A tyrosine on one of the target's helices is the landmark of this site, where a largely nonpolar helical surface adjoins an exposed strand edge. The target is a thioesterase domain-containing protein, and the binder is a 63-residue minibinder. All structures are computed, and each change in binding reflects a model's assessment of the interface rather than a measurement.

Target sequence: MVFQKEEVIRFRHCDPAGIVFYPRYLEILNDTVEDWFQAMGFAFSDMQARFGAGVPTVNLNITFSKPCRQADRLSLLLSCLRVGDSSFEVRISGWREGEAILEAQLVLCFSAIGERVGKVSIPPQIRQQLLKYQAAPAVAPAPAG

Starting binder: NPDRKRRTLTITVDPDHLTPEQAQNGVAQALDALLAHIRGEKPKGAPVDIQEDPDFLEFFRPR

In silico complex, binder last:
């Protein structure tokens, strides 16, 4: 499966010239991951209480193709690239009216919360959901159709 | 387009040195580190590696 959400670029995202201040894309990517987990039934707000864990990003690679301006509508598509024992990798792409805006790869890790922070195994029920979003072997991207 | 290779940002965080607050948030520690980097300040918490293509900021300059 592919998780999709829409984001409208707002005044708070932009510098005085009306162009998105680029660190704000990290907030948009974070919101996308959080919304994805909520859709899978594992909201971040409940993660500590249910699993004693958080899901920090430990590696982030973003490639930008075009900047956004206030009122632009950004479509975000998320798929899971791999699932390890304590970590997993997602791909998020951003699109505006069929044009590529950005592509990101994030590696996230399940981490214990308490006296010591450290890697923990992905809970089985979460692993099952992540695997539903794992992409099939790569095929050439097809435009609508 | 070959020019798109110069618009890449990479951030790496050591998960073994996260604060409990950083471990609760998905991308929050990367964002905090990036904002500190832009301000010329030291990030708090885990060591963070930030790599930018040489022309990265020119991509976001207003025209």

That tyrosine, target Tyr22, is surrounded by binder Leu34, Ile38, Phe56, Leu57 and Phe60 and hydrogen bonds to binder Glu52. The binder's first strand pairs with target residues 58 to 64. Each variant adds mutations to the current lead, which is initially the starting binder.

## Variant 1: Q24H and G26D

Q24H and G26D are predicted to be tolerated, with no gain that would displace the current lead. In the binder's first helix, His24 trades a hydrogen bond to target Gln48 for packing against Gln48 and Ile113. In the following loop, Asp26 keeps the backbone pairing with target Thr57, although a second bond to Thr57 disappears. The added packing may offset the lost bonds.

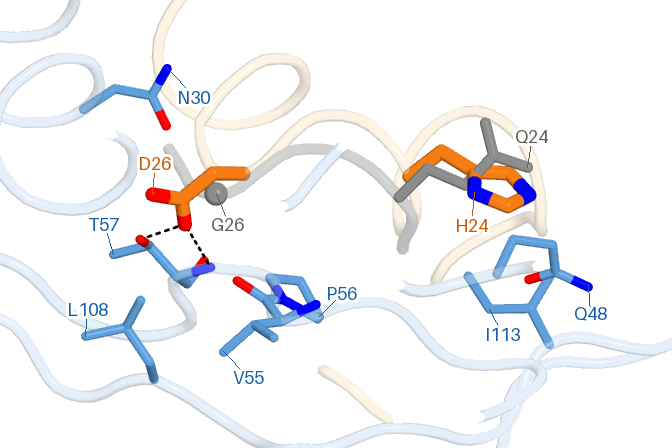
Q24H and G26D near target Gln48, Thr57 and Ile113, with old side chains gray, new ones orange and target residues blue. Each close-up shows one of several predicted models, with close polar atoms joined by dashes; some don't hold up in repeat predictions, and the text doesn't count them.

## Variant 2: R7E and F59L

R7E with F59L leaves predicted binding about the same, and neither is kept. Binder position 7 pairs with target Phe64 through its backbone, which may explain why a charge reversal is accepted. In the third helix, Leu59 gives up the phenylalanine's contacts with target residues 64 to 67, suggesting that these are dispensable here.

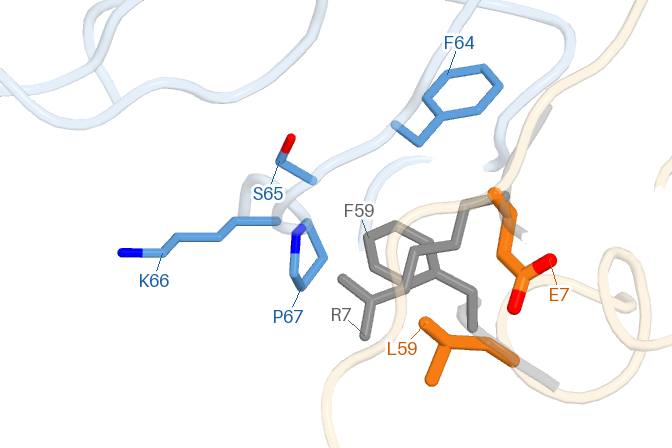
R7E and F59L beside target Phe64, Ser65, Lys66 and Pro67.

## Variant 3: I11T and V13Y

The variant carrying I11T and V13Y is predicted to bind worse and is set aside. Both strand positions keep their backbone bonds, to target Leu60 and Val58 respectively, and Thr11 adds one to target Asn59. The cost probably lies in the side chains: threonine brings a hydroxyl to a nonpolar surface, and tyrosine needs much more room than valine.

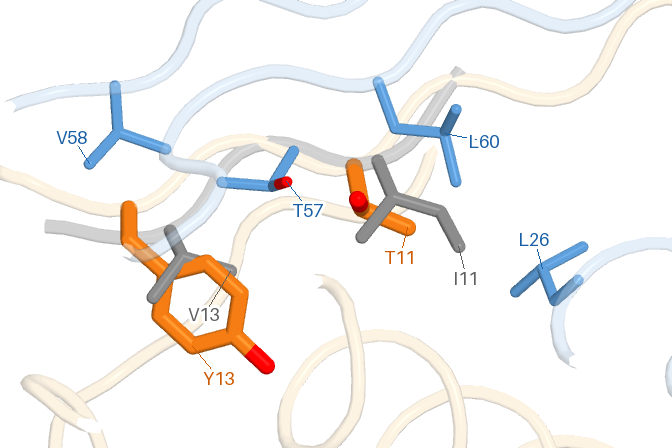
I11T and V13Y near target Leu26, Val58 and Leu60.

## Variant 4: T10R and Q24E

Together, T10R and Q24E are predicted to improve binding, and this variant becomes the current lead. On the binder strand, Arg10 lies against target Asn61, to which threonine formed a hydrogen bond. Binder Glu24 gives up the bond to target Gln48 and rests on Ile113. Exchanging two hydrogen bonds for packing does not readily explain the gain, and neither mutation can be credited alone.

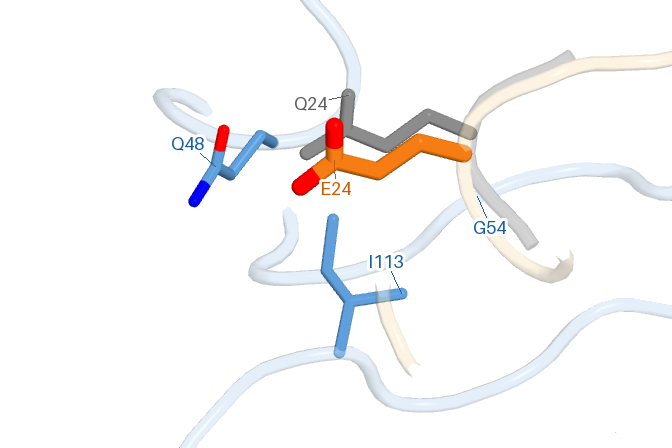
Q24E with target Gln48, Gly54 and Ile113.

## Variant 5: K5R and G45H

K5R and G45H are predicted to impair binding, so the current lead stands. Both lie in binder loops, with no persistent target contact before or after mutation. The contacts offer no explanation, though replacing a glycine could restrict the shapes its loop can adopt.

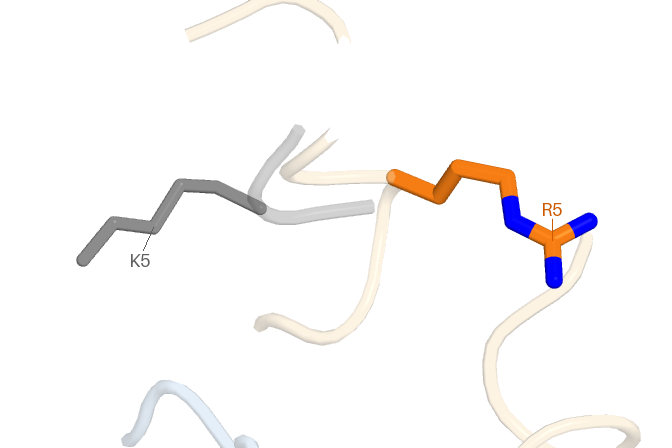
K5R, with the old binder overlaid on the new pose and no target residue near enough to draw.

## Variant 6: A30L and K42P

Predicted binding is essentially unchanged by A30L and K42P, and the pair is not carried forward. In the binder's second helix, Ala30 only grazes target Leu26 and Leu60, whereas the longer leucine reaches target Thr57. Loop position 42 stays off the interface. Elsewhere, binder Asp16 gains a salt bridge to target Lys119 while binder Leu18 loses its packing against target Pro56, changes that may balance out.

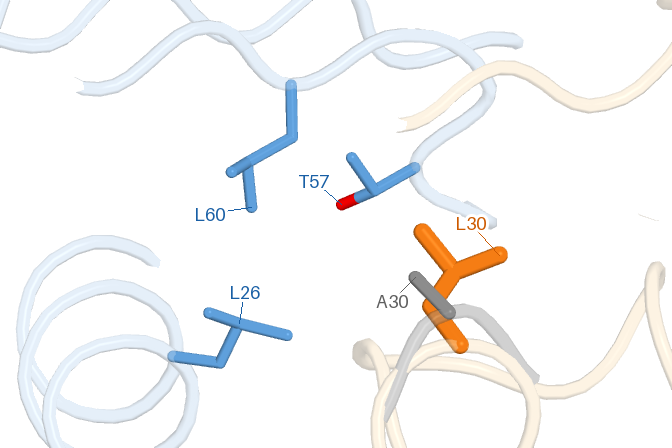
A30L facing target Leu26, Thr57 and Leu60.

## Variant 7: T12S and T19M

Combining T12S with T19M is predicted to diminish binding, and both are dropped. Binder Ser12 still touches target Asn59 but no longer hydrogen bonds to it, while loop position 19 remains at the fringe of target Val117. The lost bond and serine's weaker preference for strands are plausible causes, although the methionine may contribute.

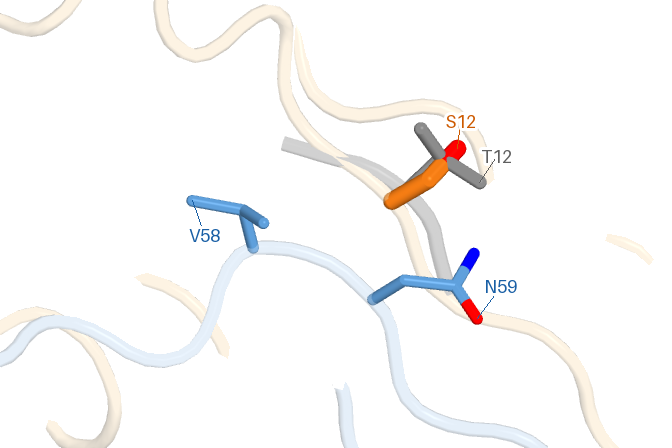
T12S next to target Val58 and Asn59.

## Variant 8: I11V and P20V

With I11V and P20V, the binder is predicted to bind worse than the current lead, which is retained. Val11 preserves both backbone pairing and packing with target Leu60, and Val20 adds target Ile113 to its contact with Val117. These contacts reveal no obvious defect. A smaller side chain at 11 may fill its space less well, or proline may better stabilize the start of the first helix.

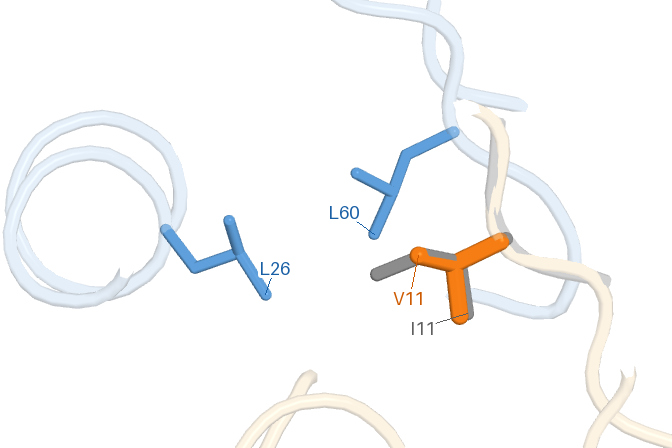
I11V with target Leu26 and Leu60.

## Variant 9: E24A and L31I

E24A and L31I are predicted to be damaging as a pair and are discarded. Ala24 scarcely reaches target Ile113, against which the glutamate rested. In the second helix, Ile31 keeps target Leu26 and Glu27 but loses Pro23, and binder Val27 slips off target Leu26. Shortening one side chain and moving the branch point of another appear to thin the packing in two places.

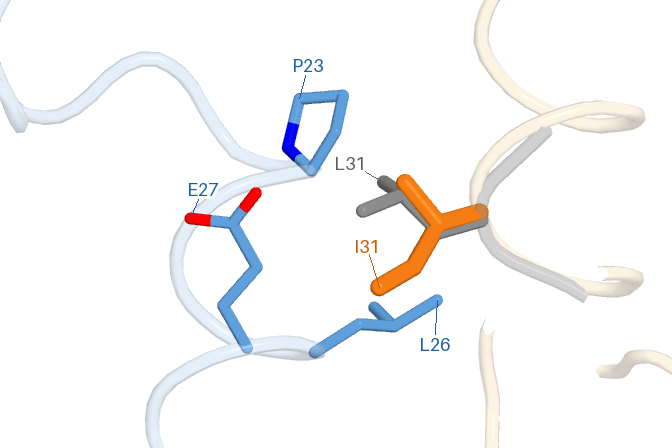
L31I against target Pro23, Leu26 and Glu27.

## Variant 10: G26P and A30L

G26P and A30L are predicted to boost binding greatly, and both join the current lead. Binder Pro26 keeps the backbone pairing with target Thr57, adds another hydrogen bond to it, and nestles against target Asn30, Val33, Glu34 and Phe44. Binder Leu30 packs against target Thr57 and Leu60.

Proline probably fills a hollow that glycine leaves empty while also stiffening the loop. A30L brought no gain alongside K42P, which points toward the proline or cooperation between the two, but G26P is not tested alone.

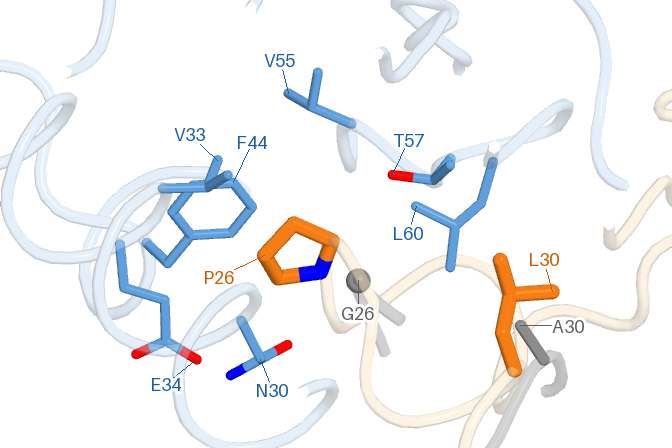
G26P and A30L among target Asn30, Val33, Glu34, Phe44, Thr57 and Leu60.

## Variant 11: L18V and Q22W

L18V plus Q22W gives a variant predicted to bind far worse, and it is not adopted. Binder Leu18 reaches from its loop to target Pro56 and Val117, which the shorter valine only brushes. Trp22, in the first helix, gains contact with target Pro56, but binder Ala23 loses it and binder Pro20 leaves target Ile113. The large indole may disturb this nonpolar cluster more than it reinforces it.

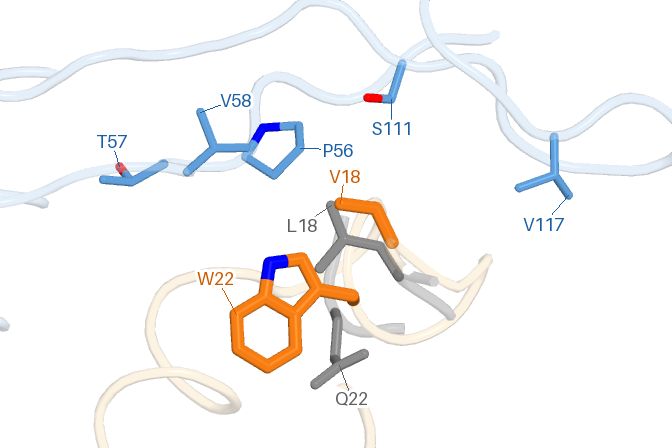
L18V and Q22W around target Pro56, Val58 and Val117.

## Variant 12: D3Q and L35Y

D3Q and L35Y are predicted to impair binding severely, leaving the current lead in place. Near the binder's N terminus, neutral Gln3 loses the aspartate's salt bridge to target Lys66. In the second helix, Tyr35 contacts target Phe21 and Pro23 just as leucine does. The penalty could reflect the missing charge pair, a poorer fit of the larger ring, or both.

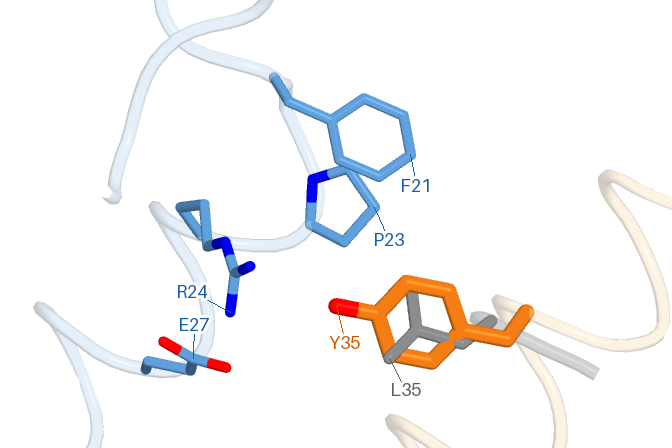
L35Y near target Phe21, Pro23, Arg24 and Glu27.

## Variant 13: I11Y and T19M

The combination of I11Y and T19M is predicted to be highly damaging and is rejected. Binder Tyr11 retains its contacts with target Leu60 and adds a backbone bond to Asn59. Met19 has no lasting contact, and neighboring Leu18 loses target Val117. Threonine, valine and tyrosine at position 11 all accompany predicted losses, suggesting a close fit for isoleucine, although each comes with a second mutation.

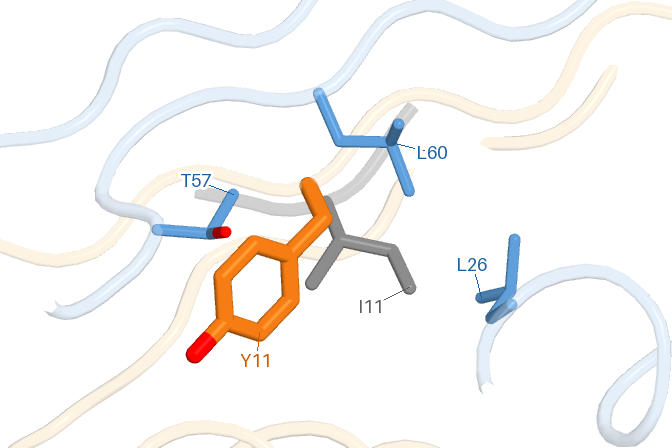
I11Y beside target Leu26, Thr57 and Leu60.

## Variant 14: P26G and L30V

P26G and L30V are predicted to diminish binding sharply, so neither is retained. Binder Gly26 preserves the backbone pairing with target Thr57 but gives up the proline's packing against target Asn30, Val33, Glu34 and Phe44. Binder Val30 falls short of target Leu60 and hardly meets Thr57. Backbone pairing apparently cannot compensate for leaving this region unfilled.

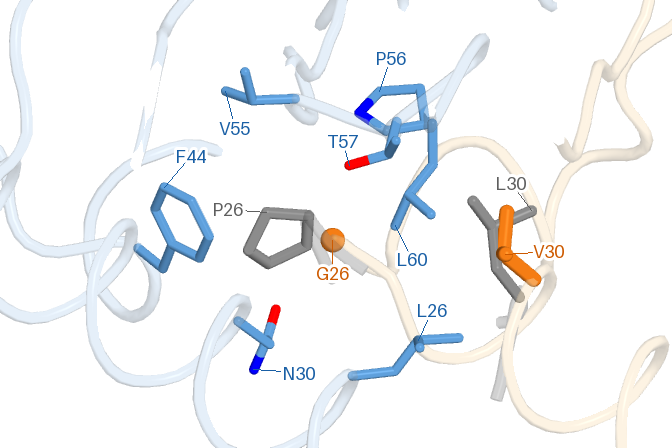
P26G and L30V with target Asn30, Phe44, Thr57 and Leu60.

## Variant 15: L30A and E52V

A binder with L30A and E52V is predicted to bind much worse, and the current lead is unchanged. Ala30 loses the packing against target Thr57 and Leu60. On the binder's second strand, Val52 has no polar side chain to maintain the hydrogen bond to target Tyr22. Either loss could matter, and keeping binder Pro26 does not make up for them.

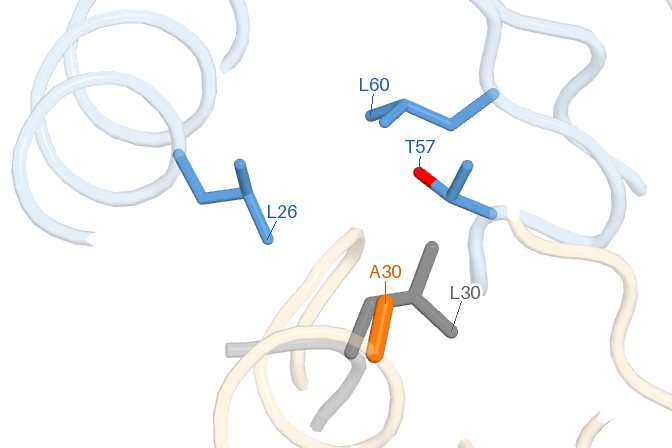
L30A opposite target Leu26, Thr57 and Leu60.

## Variant 16: A28I and F56W

A28I and F56W are predicted to impair binding and are not kept. In the second helix, Ile28 adds packing to its backbone bond with target Asn30. In the third, Trp56 meets target Tyr22 and Phe64, as phenylalanine does. However, binder Thr8 loses its hydrogen bond to target Thr63, and binder Leu9 its packing against target Ile62, so the extra bulk may nudge the paired strand.

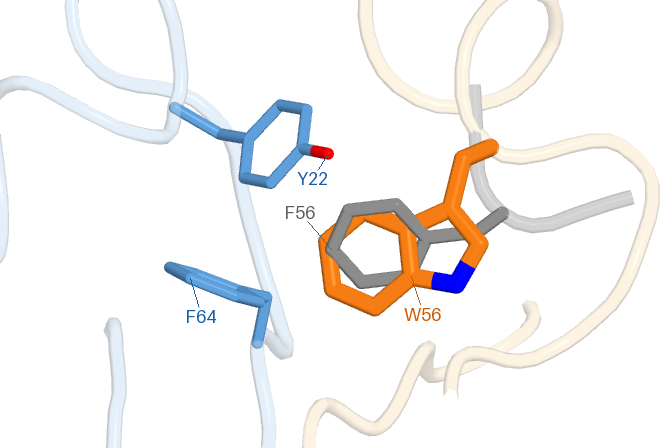
F56W with target Tyr22 and Phe64.

## The final design and the target's preferences

The best design overall is variant 10, which carries T10R, Q24E, G26P and A30L and is predicted to bind far better than the starting binder.

Final binder: NPDRKRRTLRITVDPDHLTPEQAENPVAQLLDALLAHIRGEKPKGAPVDIQEDPDFLEFFRPR

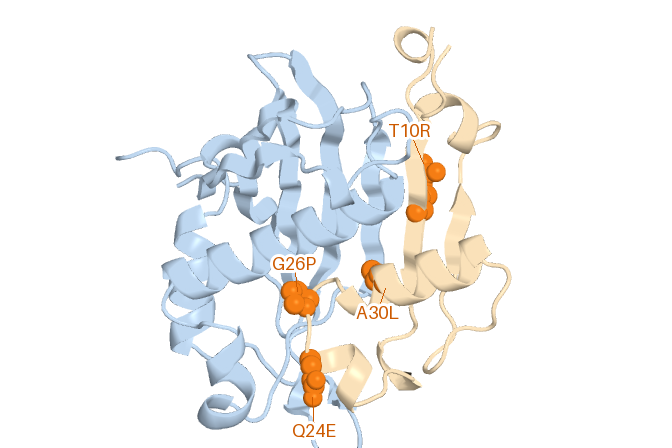
The final complex, with the target pale blue, the binder pale orange and side chains that differ from the start as orange spheres.

The predictions favor a binder strand whose positions 7, 9, 11 and 13 pair with the target's exposed edge, with Ile11, Thr12 and Val13 retained. They also favor proline at binder position 26, against target Val33 and Phe44, together with a leucine at 30 long enough to reach target Thr57 and Leu60. Binder Leu18, Pro20 and Ala23 cover the nonpolar patch at target Pro56, Ile113 and Val117. Around target Tyr22 and Pro23, the modelled interface uses binder leucines 31, 34 and 35, Ile38, and phenylalanines 56 and 60. Acidic side chains at binder positions 3 and 52 supply polar contacts to target Lys66 and Tyr22.

Because mutations come in pairs, individual preferences remain inferences. The predictions argue against shortening binder Leu18 or Leu30, removing those two acids, or placing larger aromatic rings at binder positions 11, 13, 22, 35 and 56. Added bulk appears useful only where it fills open space and leaves the surrounding packing largely intact.